The target is the group-specific protein from Bacillaceae.

Target sequence: MRDDEKLDGLIKLCEDLQYKVNSNDINCSEEFSLRFSCDLLLRNMIALLEIEKGNKNFSQHLGYLENNILGTHAHLTNEDLKTTKKKYKIKI

Starting minibinder sequence: MSKLERLRKKLAEAKEIFLELADAHVKASDEEEKKRYLKAAMKQQEKVDKLYKKASEQEAKEQ

Co-folded model of the target and the binder:
């Protein structure tokens, strides 16, 4: 159960954000926020594919994935990072 | 300190700066200030990504 609690928090964060995007309940006034969020999520998809392709150690890459997810959430919701980390039990 | 450890330390520092810029974007009350922090975060992410790739390559070499 190495990083299971952190992974659960990030999954729940992504599910909540997905729901907000689909219900048009995001707090984003700038096109660049949307574009950059897409970029961050694509970087994560690339990283996940590279991890699988190279049979890499997932736990060594989780911090990078987390950073991109937290950045996406901040830019789309305007929620401060301390509140987000506490809400989803995300620790460094 | 090994090359991998040095890269991971630089990566951790770069990741922290990225999150600080994301937080500054959230906290900015002025739209021009928000845009400046967003652009800075975009720039910082390029540095994070470069270090991430270097660390990943070095990790493979030291396996």
């Amino acid at each position: 159960m190495r990083d299971d609690e952190k992974l659960d928090g990030l999954i729940k964060l992504c599910e909540d954000l997905q729901y907000k995007v689909n219900s048009n309940d995001i707090n984003c006034s700038e096109e660049f926020s949307l574009r950059f969020s897409c970029d961050l999520l694509l970087r994560n998809m690339i990283a996940l594919l590279e991890i699988e392709k190279g049979n890499k150690n997932f736990s060594q890459h989780l911090g990078y994935l987390e950073n991109n997810i937290l950045g996406t959430h901040a830019h789309l919701t305007n929620e401060d990072l301390k509140t987000t980390k506490k809400k989803y039990k995300i620790k460094i | 300190m090994s090359k991998l450890e040095r890269l991971r330390k630089k990566l951790a520092e770069a990741k922290e700066i990225f999150l600080e810029l994301a937080d500054a974007h959230v906290k900015a009350s002025d739209e021009e200030e928000k845009k400046r922090y967003l652009k800075a975060a975009m720039k910082q992410q390029e540095k994070v990504d470069k270090l991430y790739k270097k660390a990943s390559e070095q990790e493979a070499k030291e396996q």

All structures and outcomes here were computed rather than measured, with each effect judged by comparing predicted interfaces.

## Mutant 1: Asp49Asn

Asp49, on the binder's second helix, formed a salt bridge with target Arg43 and a hydrogen bond to target Tyr64. Changing it to asparagine was predicted to be severely damaging, and the starting sequence remained the working design. The mutant could not be placed reliably on the target. Asparagine keeps the size of aspartate but lacks its charge, which suggested that the pairing with Arg43 mattered greatly.

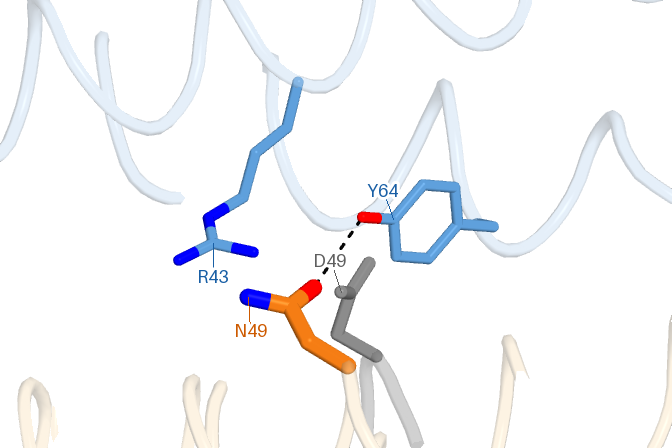
Asp49Asn beside target Arg43 and Tyr64, with the old side chain in gray, the new one in orange and target residues in blue. Here and below, any dashes link polar atoms that lie close in one sampled model; the discussion ignores those that don't recur across predictions.

## Mutant 2: His25Leu

On the first helix, leucine replaced His25, which had rested against target His75. The mutant was predicted to bind far worse and was set aside. No dependable binding arrangement emerged. The flat, polar ring may have fitted against the target's histidine in a way that a branched hydrocarbon could not.

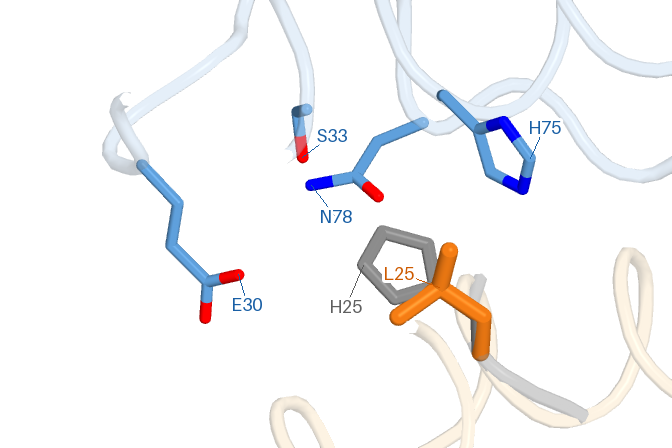
His25Leu laid onto the earlier design's pose, with target Glu30, Ser33, His75 and Asn78.

## Mutant 3: Glu59Asp

Glu59Asp shortened an acidic side chain near the end of the second helix that only grazed target Asn57, Gln60 and His61. The change was predicted to be harmless, with no gain, and was not kept. Asp59 had no consistent partner, and binder Arg8 no longer packed against target Gln60. These peripheral contacts probably contributed little.

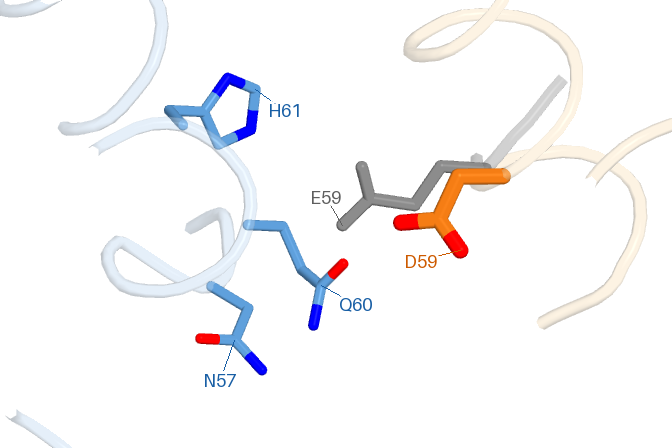
Glu59Asp with target Asn57, Gln60 and His61.

## Mutant 4: Val26Leu

Val26, on the first helix, sat against target Ala74 and the loop residues Asn78, Glu79 and Asp80. Leucine in its place was predicted to be very harmful, so valine stayed. The modelled complex was too uncertain to show new contacts. A plausible explanation was that the longer side chain did not fit beneath the loop.

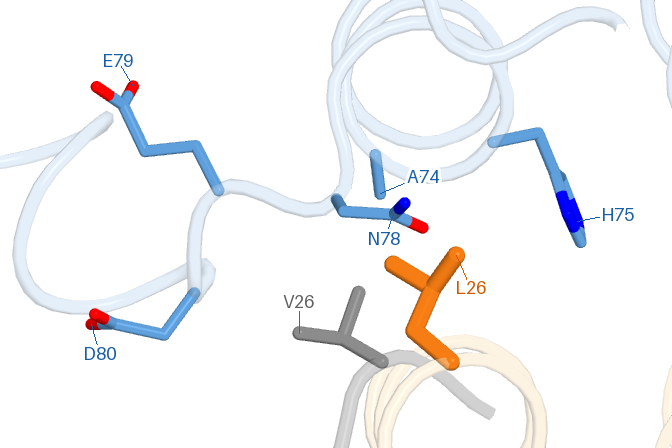
Val26Leu with target Ala74, His75, Asn78, Glu79 and Asp80.

## Mutant 5: Leu19Phe

Leu19Phe put an aromatic ring on the first helix, where leucine had touched target Asn67, Leu70 and Leu81. Predicted binding was much worse, and the change was dropped. The binder's position became uncertain, perhaps because the rigid ring was too bulky for the patch formed by the target's leucines.

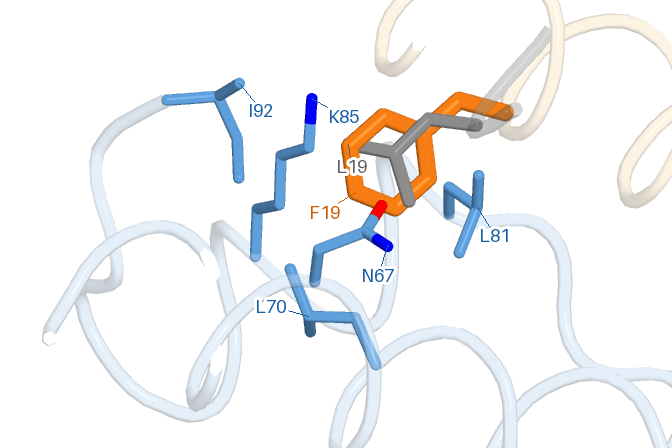
Leu19Phe with target Asn67, Leu70, Leu81, Lys85 and Ile92.

## Mutant 6: Leu38Met

Methionine replaced Leu38, a second-helix residue lying against target Phe32, Phe36 and His75. The change was predicted to be tolerated but no better, and it was not adopted. Met38 kept those neighbours and added target Ser33. Elsewhere, binder Lys39 and Met42 met target Phe32, and binder Ala41 met target Phe36. The extra contacts brought no evident benefit, possibly because leucine already covered this aromatic surface adequately.

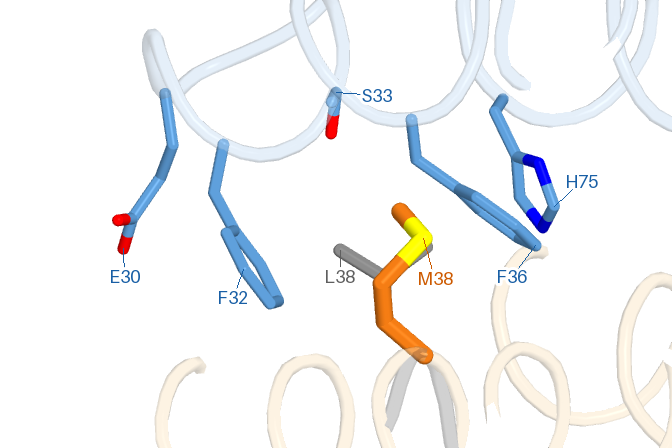
Leu38Met with target Glu30, Phe32, Ser33, Phe36 and His75.

## Mutant 7: Met42Ala

Met42Ala trimmed a second-helix side chain that had leaned on target Phe36. It was predicted to be advantageous, and this mutant became the working design. Despite its smaller size, Ala42 touched both Phe32 and Phe36 of the target. A methyl group may have let the helix settle more comfortably against the rings, without the cost of immobilizing a long, flexible side chain.

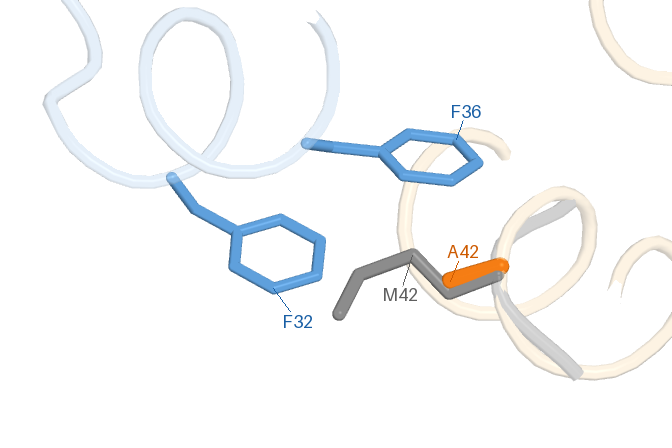
Met42Ala with target Phe32 and Phe36.

## Mutant 8: Lys35Glu

In the working design, Lys35 on the second helix lay against target Glu30 and formed a salt bridge with it. Reversing the charge with glutamate was predicted to be harmful, and lysine was retained. Glu35 made no lasting contact with the target. Repulsion was a likely cause, since the change brought another acid toward Glu30, which already had binder Glu31 nearby.

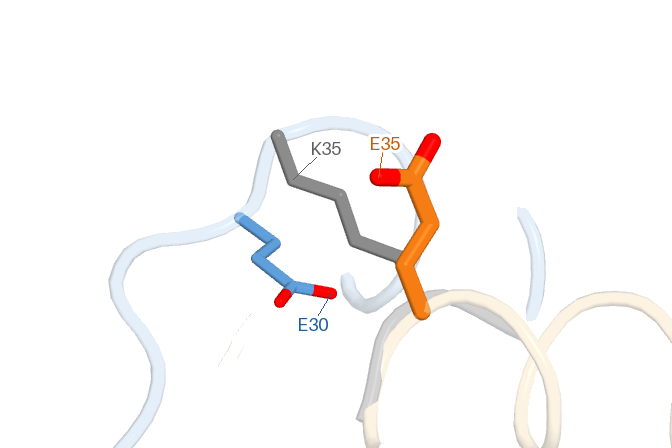
Lys35Glu with target Glu30.

## Mutant 9: Ala41Leu

Ala41, on the second helix, only brushed target Phe36 and His75. Enlarging it to leucine was predicted to be highly damaging, and the working design kept alanine. The mutant had no trustworthy placement on the target. Alanine's light contact may have marked a narrow gap between the proteins, too tight for a larger residue.

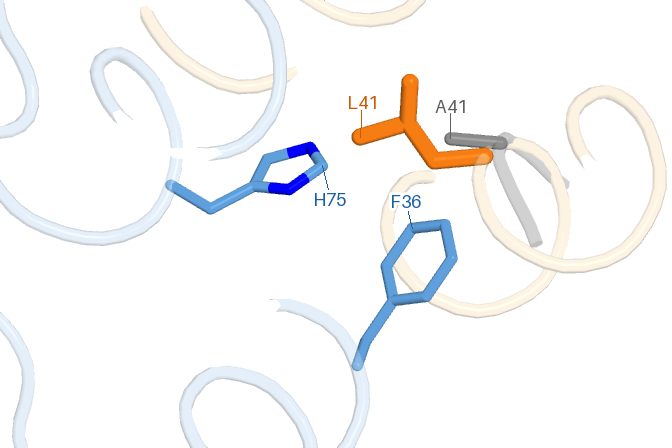
Ala41Leu laid onto the earlier design's pose, with target Phe36 and His75.

## Mutant 10: Asp49Ser

Asp49Ser substituted a short hydroxyl side chain for the acid that paired with target Arg43 and hydrogen-bonded to target Tyr64. This mutant was predicted to bind much worse and was discarded. Its contacts could not be assigned with confidence. Serine and asparagine can both form hydrogen bonds, so their shared outcome pointed to a need for the negative charge.

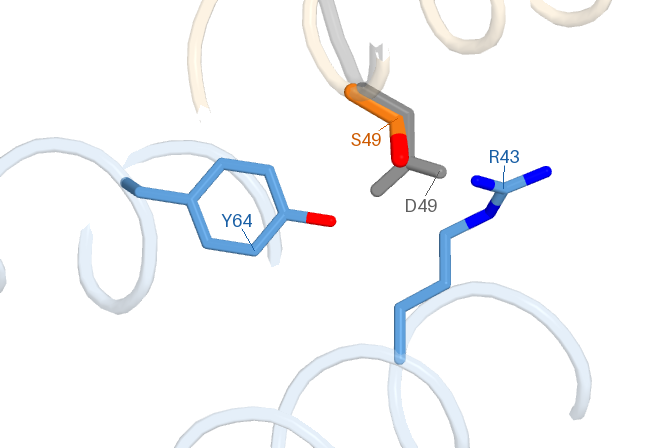
Asp49Ser with target Arg43 and Tyr64.

## Mutant 11: Leu19Val

Leu19Val shortened the binder side chain that met target Asn67, Leu70 and Leu81. The predicted effect was strongly harmful, and leucine stayed. No convincing complex was obtained. Valine probably fell short of the target's leucines, and it is also less suited to a helix. Together with the phenylalanine result, this suggested a site sensitive to both size and shape.

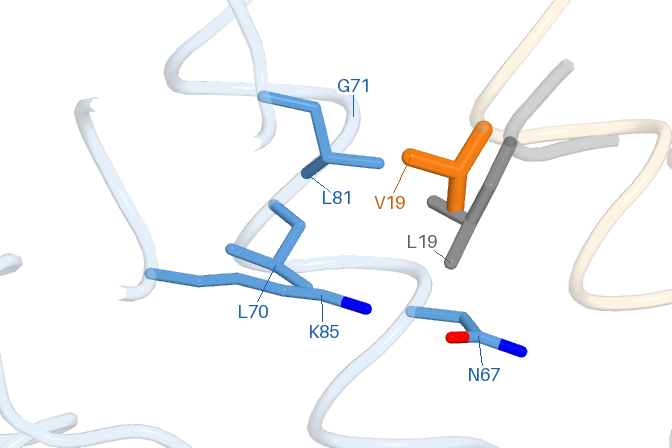
Leu19Val with target Asn67, Leu70, Gly71, Leu81 and Lys85.

## Mutant 12: Lys15Met

Lys15, on the first helix, lay along target Gly63 and Asn67 and made a backbone hydrogen bond with the latter. The change to methionine was predicted to be helpful, and it joined Met42Ala in the working design. Met15 still packed against both residues and also reached target Tyr64, although the hydrogen bond was no longer seen. An uncharged chain of similar length probably suited the exposed helix surface at Gly63 and the neighbouring ring, while avoiding partial burial of a charge.

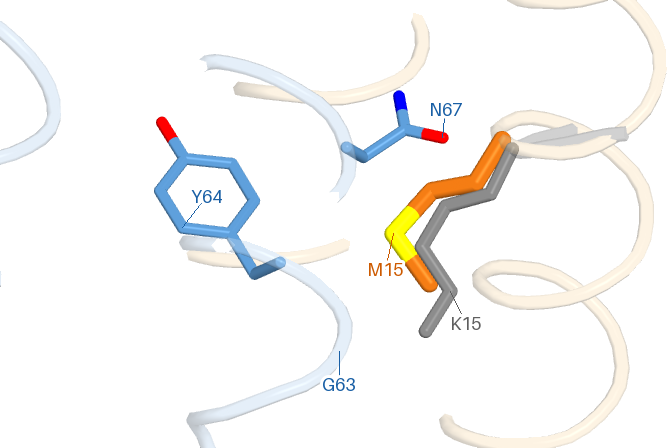
Lys15Met with target Gly63, Tyr64 and Asn67.

## Mutant 13: Ser56Asn

Asparagine replaced Ser56, which sat late in the second helix and made only glancing contact with target Lys56 and His61. The change was predicted to be neutral and was not carried forward. Binder Asn56 touched the same residues just as lightly, suggesting that neither small polar side chain contributed much here.

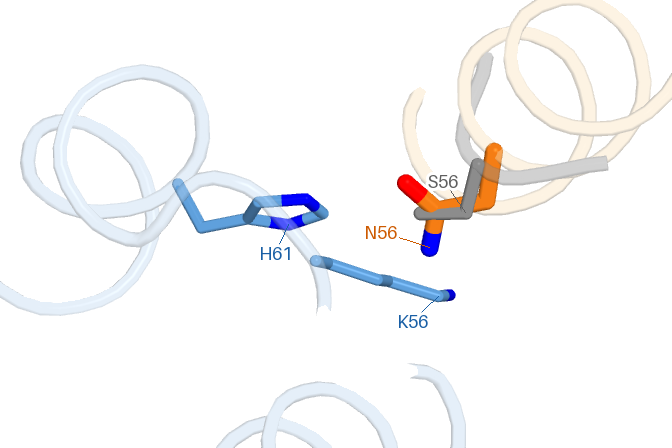
Binder Ser56Asn with target Lys56 and His61.

## Mutant 14: Val26Thr

Val26Thr exchanged a methyl group for a hydroxyl where the binder met target Ala74, Asn78, Glu79 and Asp80. It was predicted to be tolerated, without an advantage, so valine remained. Thr26 preserved all that packing, while binder Asp23 came close to the similarly charged target Asp80. Threonine has nearly the shape of valine and leucine does not, so fit appeared to matter more here than hydrophobicity.

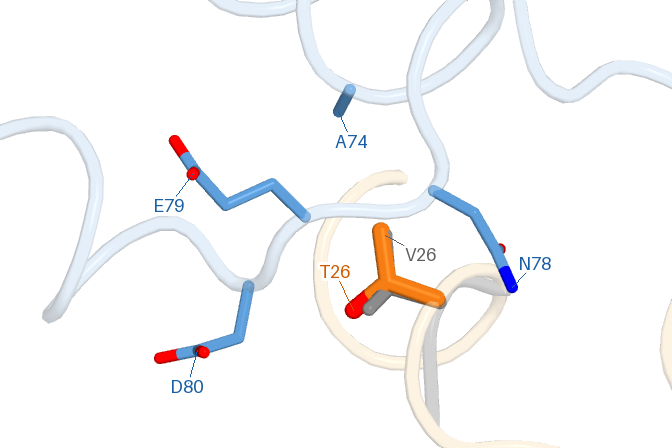
Val26Thr with target Ala74, Asn78, Glu79 and Asp80.

## Mutant 15: Lys35Leu

Lys35Leu removed the charge from a binder residue that, in the current working design, touched target Glu30 without a salt bridge. Predicted binding was about the same, and the change was not kept. Leu35 contacted target Phe32 instead, as did binder Lys39, while binder Asp23 lost its hydrogen bond to the backbone of target Leu81. A positive charge thus seemed dispensable, supporting repulsion as the explanation for Lys35Glu.

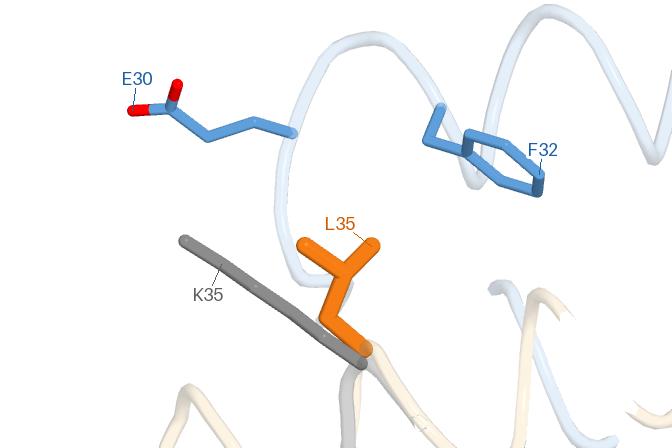
Lys35Leu with target Glu30 and Phe32.

## Mutant 16: Lys35Arg

Lys35Arg placed a larger positive group where the binder's lysine had rested on target Glu30. This was predicted to be harmless but no improvement, leaving the working design unchanged. Arg35 kept the contact and formed a salt bridge with Glu30. Such a pair at the edge of an interface may gain little, because water competes for both charges.

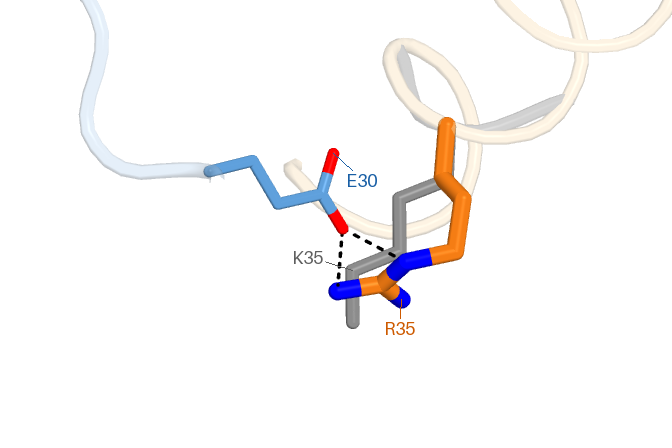
Lys35Arg with target Glu30.

## Mutant 17: Asp23Thr

Asp23, on the first helix, packed against target Leu81 and hydrogen-bonded to its backbone. Threonine there was predicted to be very damaging and was rejected. The binder no longer had a well-defined position on the target. The branched side chain may have fitted poorly against the loop. Loss of the hydrogen bond alone was a doubtful explanation, since Lys35Leu had lost it without a clear penalty.

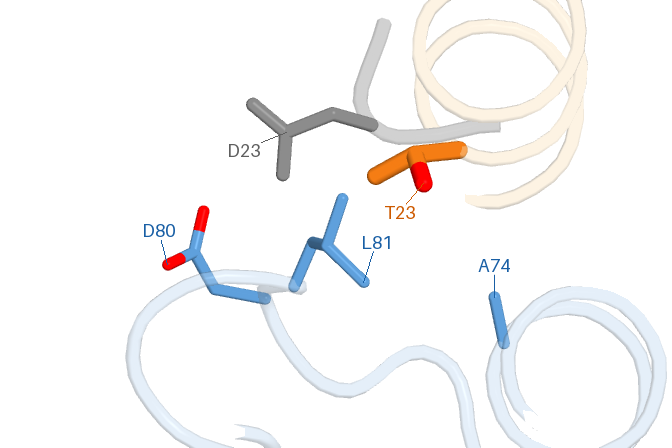
Asp23Thr with target Ala74, Asp80 and Leu81.

## The final design

The best design carried Met42Ala and Lys15Met. It was predicted to bind far better than the starting design, and its interface was modelled with confidence.

Final sequence: MSKLERLRKKLAEAMEIFLELADAHVKASDEEEKKRYLKAAAKQQEKVDKLYKKASEQEAKEQ

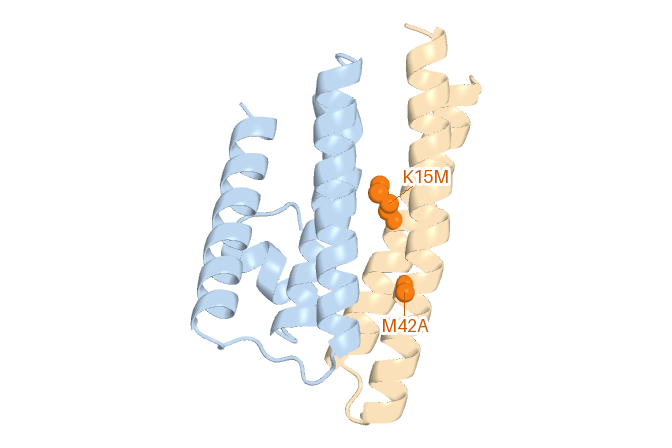
The whole final complex, with the target in pale blue, the binder in pale orange and the side chains changed by Lys15Met and Met42Ala as orange spheres.

## What this target wants from a binder

Along the binder's first helix, the predictions favored methionine over lysine at position 15, facing target Gly63, Tyr64 and Asn67, and leucine at 19, against target Leu70 and Leu81. They also favored aspartate at 23 beside target Leu81, histidine at 25 against target His75, and a compact valine or threonine at 26 beneath the target's loop.

On the second helix, they favored alanine at 41 and 42 and either leucine or methionine at 38, over the aromatic surface around target Phe36. Aspartate was strongly preferred at 49, opposite target Arg43 and Tyr64. Binder Phe18, Val48 and Tyr52 supplied further packing, and Arg8, Lys34, Gln45 and Tyr52 supplied hydrogen bonds, but these positions were never varied, so their preferences remained untested.

There was more freedom at the binder's edges: position 35 accepted lysine, arginine or leucine, and conservative changes at 56 and 59 made little difference. Glu59 did hydrogen-bond to target His61 in the final model, however, and was not retested in that setting.

The predictions argued against neutralizing binder Asp49, enlarging Val26 or Ala41, making Leu19 larger or smaller, putting threonine at 23 or leucine at 25, and placing an acid at 35 near target Glu30. Overall, they favored side chains matched to the local space and charge, and added contacts alone did not guarantee a better design.